Client: The target is a phosphopantetheine-protein transferase from Cyanophyceae: MLEQSILWGLPPAELVLSNDDVHVWCAVLDQPAGRVEQLAQTLSDDEKARSDRFYFEQHKKRFIVARGYLRTILSRYLNIAPNLVNFSYGSQGKPALAEDLAVSKLQFNVSHSQDLALYGVTRDRAVGIDIEYIRPMADAEQLAERFFAAKEAEILRSLSEHQKQQAFFNCWTRKEAYVKACGAGLSQPLNQFEVSLIPGEPAKLLSIAGSKEAAANWQLQDLKAVDGYAGAIALSGKDGQINCWQWLE

The starting design is a 71-residue minibinder: MKLLLNKDPKEDIKFYAKNPEELFDFLVESEPNYFELYEFRDKIKKVKDELSKEEYSKMIKILNEAKYLFF

Structure prediction before any mutation:
Amino acid sequence: MLEQSILWGLPPAELVLSNDDVHVWCAVLDQPAGRVEQLAQTLSDDEKARSDRFYFEQHKKRFIVARGYLRTILSRYLNIAPNLVNFSYGSQGKPALAEDLAVSKLQFNVSHSQDLALYGVTRDRAVGIDIEYIRPMADAEQLAERFFAAKEAEILRSLSEHQKQQAFFNCWTRKEAYVKACGAGLSQPLNQFEVSLIPGEPAKLLSIAGSKEAAANWQLQDLKAVDGYAGAIALSGKDGQINCWQWLE
Amino acid sequence: MKLLLNKDPKEDIKFYAKNPEELFDFLVESEPNYFELYEFRDKIKKVKDELSKEEYSKMIKILNEAKYLFF
């Protein structure tokens, strides 16, 4: 297997997250047993118990690494040990920092697909991130008709077969990034807002409940960490300065 | 992976409404994609009137926890 190359560079020596900054990290989840063991030690008791419920060992290891890296990444911004990071969960299950850490105004979101995880970190703005490995989807048009906005499904049907796969995952990841930023979980209908999806065109939130003005208050951007994946980040507000790095620690 | 294969999944949903830990274990084992989670949500909504508010809310919360856990 040819090694996939992460397209993002290394971070600066000092991490500074101003109110305009958005940091995105890409990490590899398939790690040697020693690293998995080390990261498992950063987890809380409930997270360790959760890890033991995974049926497949590979998924258990990826959970441990993904959550351990989340704790380690956040610990750098909070200047505390990774095991001291505390989480709370919104009414729809979105993880956030617990109240004891709320003064930081640190916001984050995580997504993973295959052996890659993306972490978005910012202050005092909504953030949602999504990544998916691009793969054949025989029912892509049927799924788009059922779940996406009518205009999105129409565009997908009009594209060549070569473009259709990429367009489907563009739409999927862009819509999920927005939903995750809102924290609405599965309560948000995917057909009540529109995103761009044509390959080669910029990612954009086009409308929210028919309003282009409401959509203009959001930033939506592609995240291309590794060829073969679709990725997107959604941010409330405008002109967040996005920097993307590899997490190698 | 197919999350629910029954043509009429009402009995499966009623089972999980009374056994929410079994629902979570089922989701972890099934490895659903995003759309399978949305389909399951839609199936739960179709039988919402046969569930208590507490049962419905807890099932949706478990689906959301799975979503944030896997994606």

How does it sit?

Consultant: All structures and binding outcomes here are computed predictions, not measurements. Binder helix 2 lies against the target's R50, R53, F54 and Y55. Helix 3 sets F35 among the target's L143, F147, F148, F168 and W172. Helix 4 runs along target Q92 to P95, and both helices 3 and 4 reach target E176 and L186.

Client: If this design acquires L69I, which way would binding move?

Consultant: Probably nowhere. Isoleucine keeps leucine's contacts with target F54 and F63 and the backbone hydrogen bond to H112, while also touching R50. Only improvements carry forward, so leucine stays.

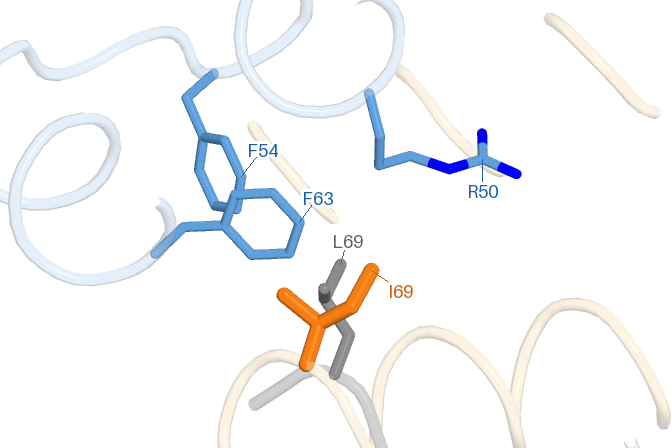
L69I beside target R50, F54 and F63, with the old side chain gray, the new one orange and target residues blue. The close-ups each come from a single predicted structure, whose polar contacts are dashed; the text counts only contacts that most of the models share.

Client: Is predicted binding enhanced by K67R+Y68L?

Consultant: No, diminished. Arginine preserves the salt bridge to target E176, but leucine only grazes target G93, K94, P95 and K180, where tyrosine rested. Binder D42 also loses its salt bridge to target R146. The missing ring may be responsible, though neither substitution is isolated.

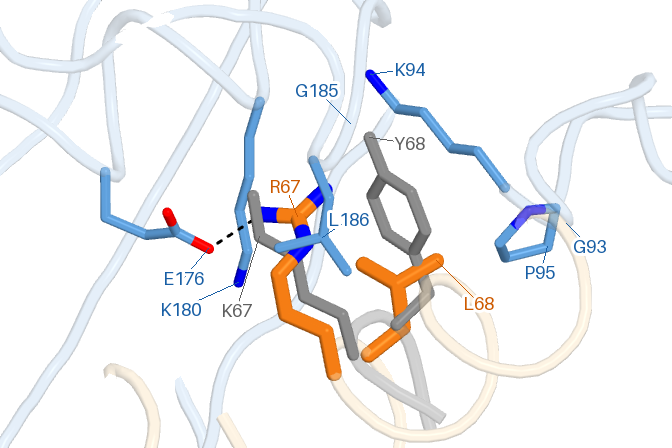
K67R+Y68L with target G93, K94, P95, E176 and K180.

Client: Does E39D+N64H weaken or strengthen the modelled grip?

Consultant: Neither, it is essentially unchanged. Aspartate still pairs with target R146. Histidine retains a hydrogen bond to target Q92 but loses asparagine's bonds to the Q92 and L186 backbones. The binder shifts, and its E29 gains hydrogen bonds that may compensate.

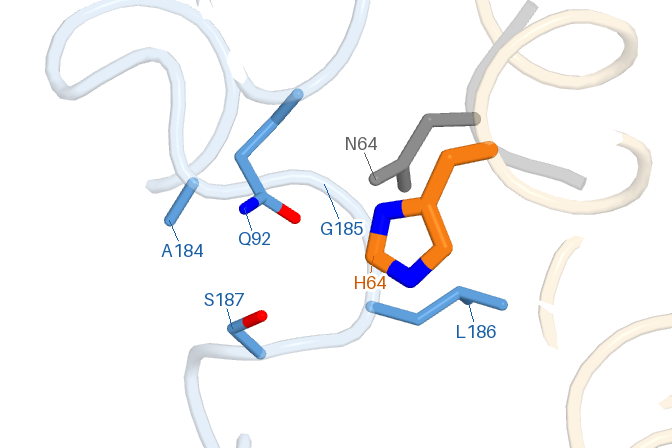
N64H near target Q92 and L186.

Client: Should the E65D+F70M variant bind worse than the best design so far?

Consultant: Yes, it is predicted to be worse. Both positions only brush the target, before and after. Binder N64 loses a contact with target L186, but the contacts offer no clear explanation.

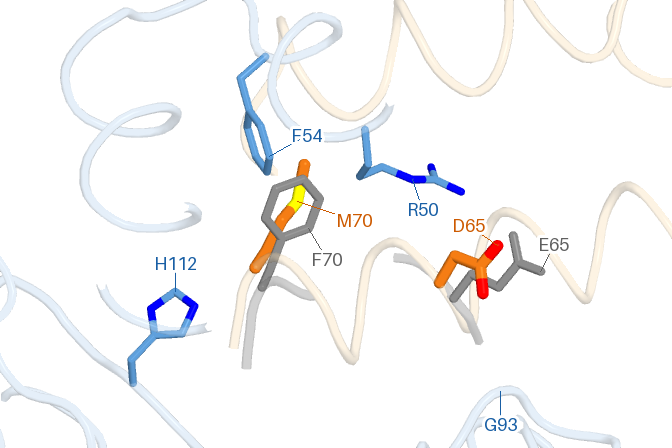
E65D+F70M with target R50, F54, G93 and H112.

Client: Determine whether predicted binding rises after E21R.

Consultant: No, it falls. Glutamate forms a salt bridge with target R53, whereas arginine puts a positive charge beside it, probably turning attraction into repulsion.

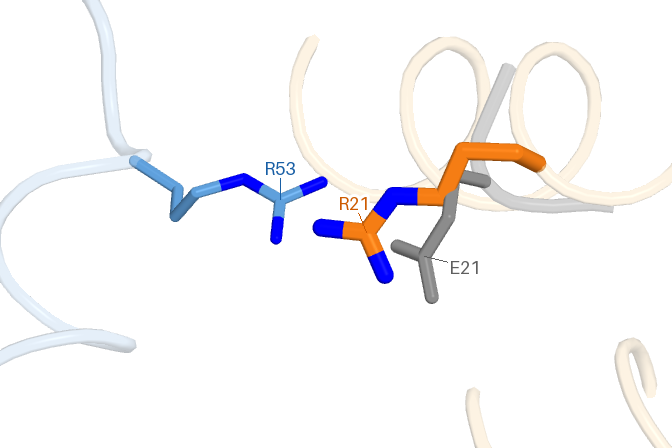
E21R beside target R53.

Client: Suppose the design acquires E31L. Where would binding go?

Consultant: It most likely stays flat. Leucine rests against target F56 and H59 as glutamate does, so the lost hydrogen bond to H59 seems dispensable.

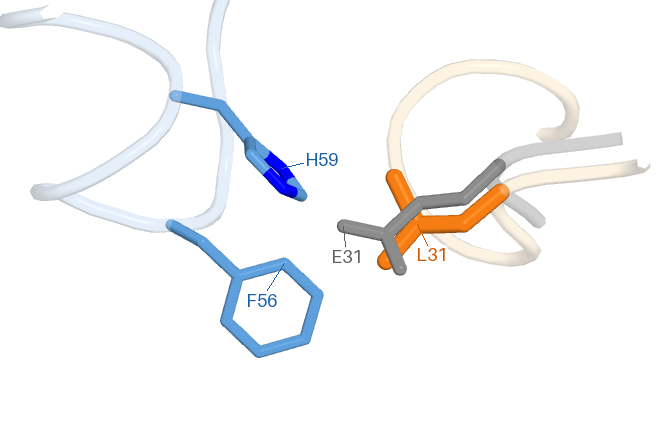
E31L with target F56 and H59.

Client: Does the Y38R variant enhance binding?

Consultant: Yes, predicted binding is enhanced. Arginine keeps tyrosine's contacts with target F147, L186 and L190, and trades a hydrogen bond to E176 for one to the Q188 backbone. Its long stem and polar tip plausibly suit a greasy patch edged by backbone carbonyls. This becomes the best design so far.

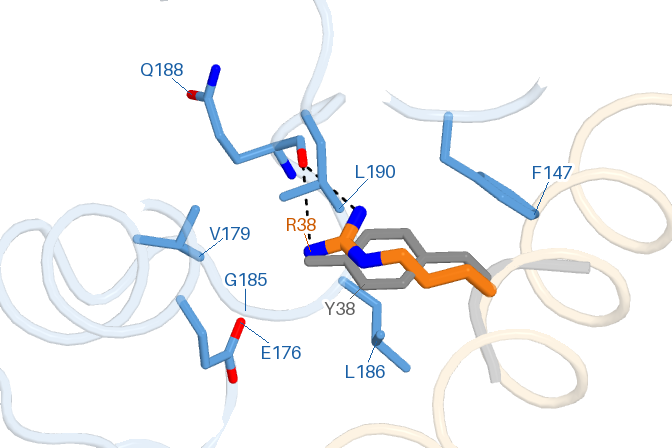
Y38R among target F147, E176, L186, Q188 and L190.

Client: With Y38R in place, does E65R loosen or tighten the grip?

Consultant: Neither, by prediction. In this design binder E65 forms a salt bridge with target R50, while arginine merely skims target G93. New contacts from binder V28 and F70 may offset the loss.

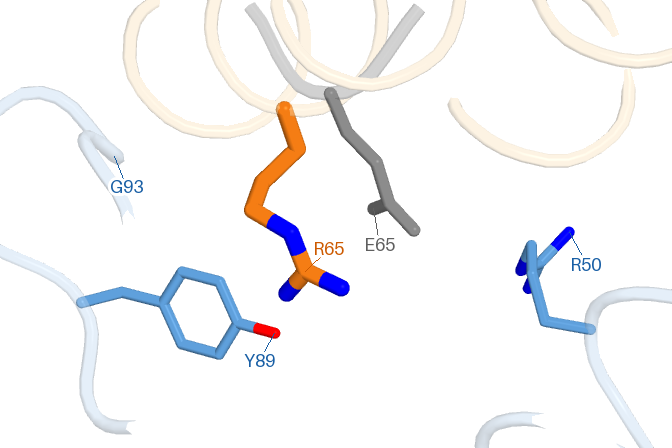
E65R near target R50, Y89 and G93.

Client: In deciding what to keep, should we expect R38K to bind worse?

Consultant: Yes, expect worse. Lysine still touches target F147 and L186, but loses L190 and bonds to the backbone of L186 instead of Q188. Charge alone seems insufficient; arginine's reach and broad tip probably matter.

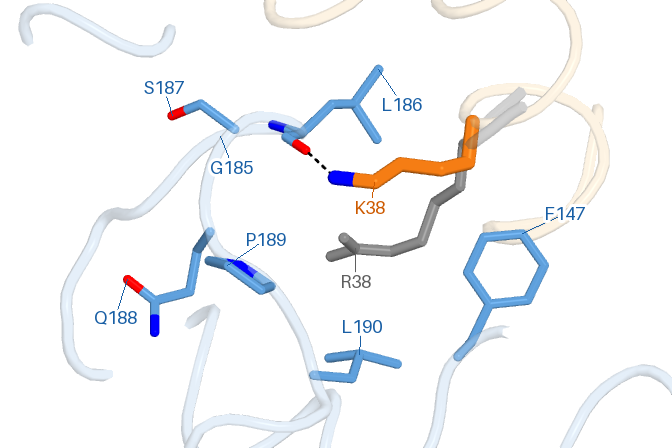
R38K with target F147, L186, Q188 and L190.

Client: Does computed binding rise after Y68N+L69Y?

Consultant: No, it falls. Asparagine gives up the ring's contacts with target G93, K94, P95 and K180. The new tyrosine leaves target F63 and hydrogen-bonds to H59. Both variants lacking binder Y68 fare worse, suggesting that its ring matters, although each includes another substitution.

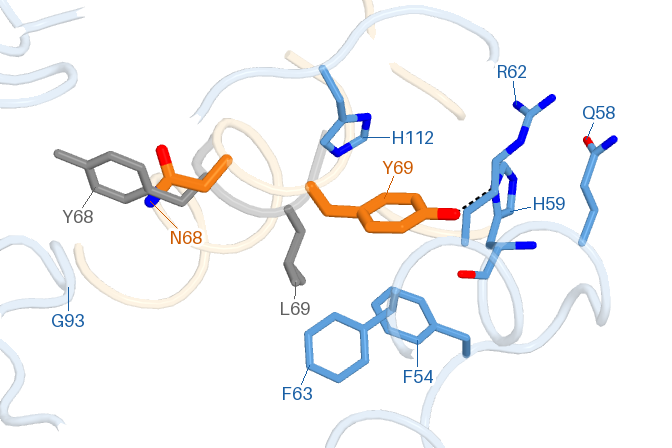
Y68N+L69Y near target F54, H59, F63, G93 and H112.

Client: If the best design so far acquires F24D+E29W, which direction would binding take?

Consultant: Sharply downward, most likely. Binder F24 originally leans on target R50 and R53, and binder E29 on target Y55. The variant cannot be placed reliably, so its contacts are unknown and neither substitution can be singled out.

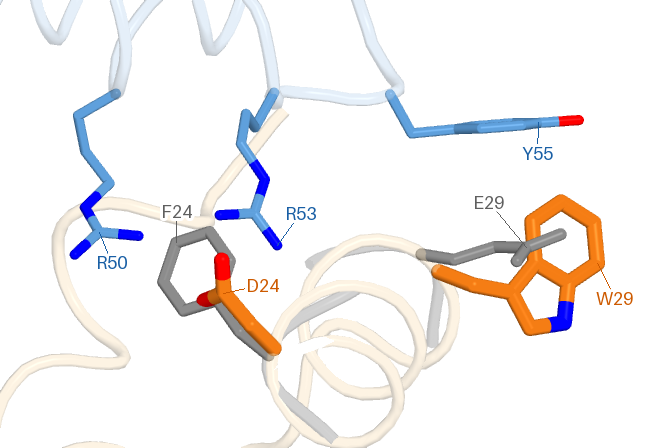
F24D+E29W laid onto the earlier design's pose, with target R50, R53 and Y55.

Client: Is binding enhanced by K61T+L69G?

Consultant: No, it is predicted to be essentially unaltered. Threonine loses only a glancing contact with target G90 and S91. Glycine gives up leucine's contacts with target F54 and F63, but the binder shifts and its E29 bonds to the target backbone at Y55 and F56, perhaps compensating.

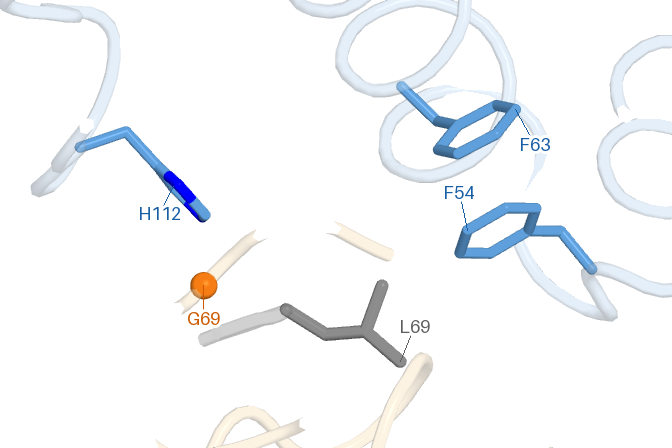
L69G with target F54, F63 and H112.

Client: Would E39S weaken or strengthen the grip?

Consultant: Neither, the modelled grip holds. A hydrogen bond replaces the salt bridge to target R146, so a neutral polar partner apparently suffices here.

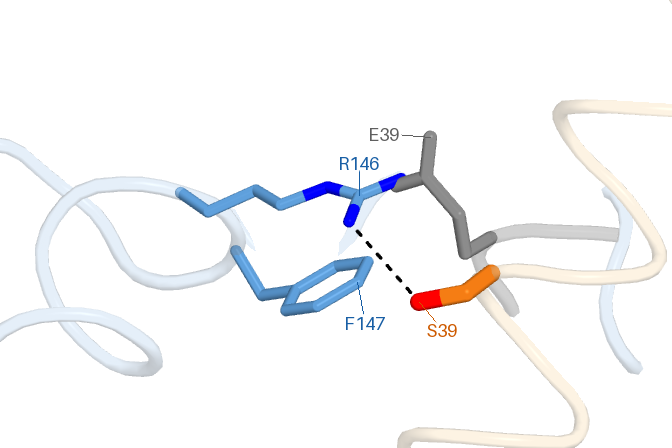
E39S beside target R146 and F147.

Client: Should N64D+F71K bind worse than the best design so far?

Consultant: Yes, far worse in the prediction. Aspartate loses asparagine's hydrogen bonds to target Q92, perhaps because its side chain cannot donate one. Lysine gains a salt bridge to target E132, but the backbone bonds to target S111 and H112 disappear and the binder shifts. Either substitution could be responsible.

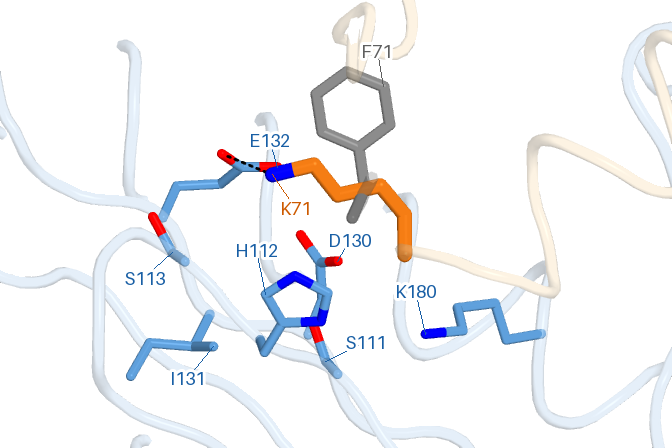
F71K near target S111, H112, E132 and K180.

Client: Determine whether predicted binding rises with E65M.

Consultant: No, it drops. Methionine loses the salt bridge and scarcely reaches target R50. Yet E65R loses that bridge without penalty, so this alone does not explain the result.

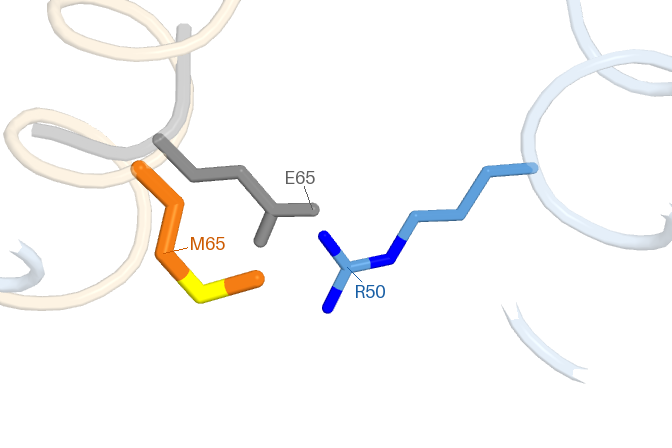
E65M beside target R50.

Client: Were the design to acquire A66Y+K67Y, how would binding move?

Consultant: Upward, most likely. At binder position 67, tyrosine swaps lysine's salt bridge with target E176 for a hydrogen bond, keeps L186, and adds contacts with K180 and G185. Binder R38 now pairs with target E176, and binder R41 bonds to target S187. Position 66 makes no lasting contact either way, so the ring at 67 is the likelier contributor, though no variant isolates it. Both substitutions carry forward.

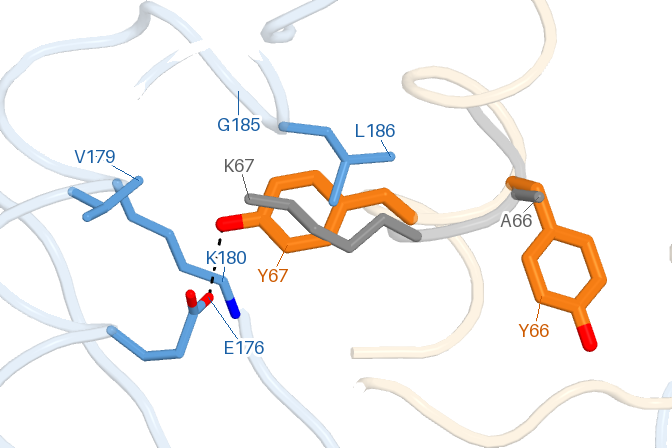
A66Y+K67Y with target E176, K180, G185 and L186.

Client: Does F70H enhance predicted binding?

Consultant: No, it is essentially unaltered. Histidine keeps phenylalanine's contact with target F54 but not H59, suggesting that the latter adds little.

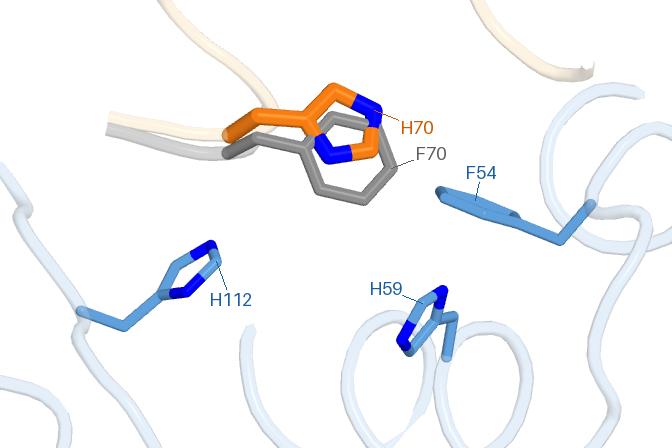
F70H near target F54, H59 and H112.

Client: Which design is best overall?

Consultant: The one carrying Y38R+A66Y+K67Y, predicted to bind far better than the start: MKLLLNKDPKEDIKFYAKNPEELFDFLVESEPNYFELREFRDKIKKVKDELSKEEYSKMIKILNEYYYLFF

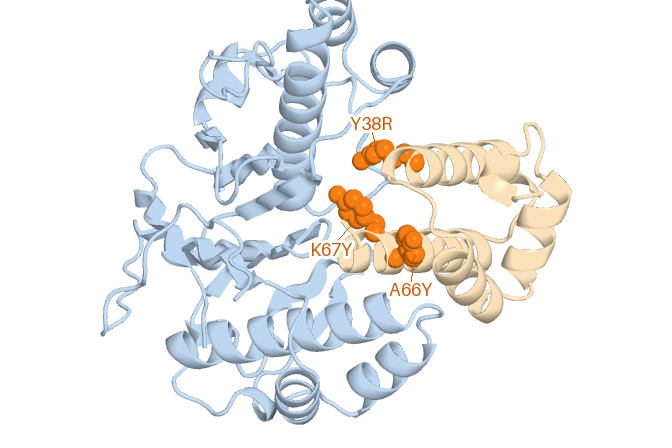
The final complex, with the target pale blue, the binder pale orange and the side chains of Y38R+A66Y+K67Y as orange spheres.

Client: What does this target want from a binder?

Consultant: The predictions favor large side chains with polar tips around target E176 and L186: arginine at binder position 38, ahead of tyrosine or lysine, and tyrosine at 67, seen only together with Y66. They favor an acid at binder position 21, facing target R53. Binder F35 fills a hydrophobic pocket, though no variant tests it. Paired substitutions suggest keeping the binder's rings at 24 and 68, its amide at 64, and F71 with its backbone bonds.

Binder positions 31, 39, 69 and 70 tolerate some change, while 65 gives mixed results. The predictions argue against a positive charge beside target R53, lysine at 38, methionine at 65 and the pairs that shrink 68, and most strongly against F24D+E29W and N64D+F71K.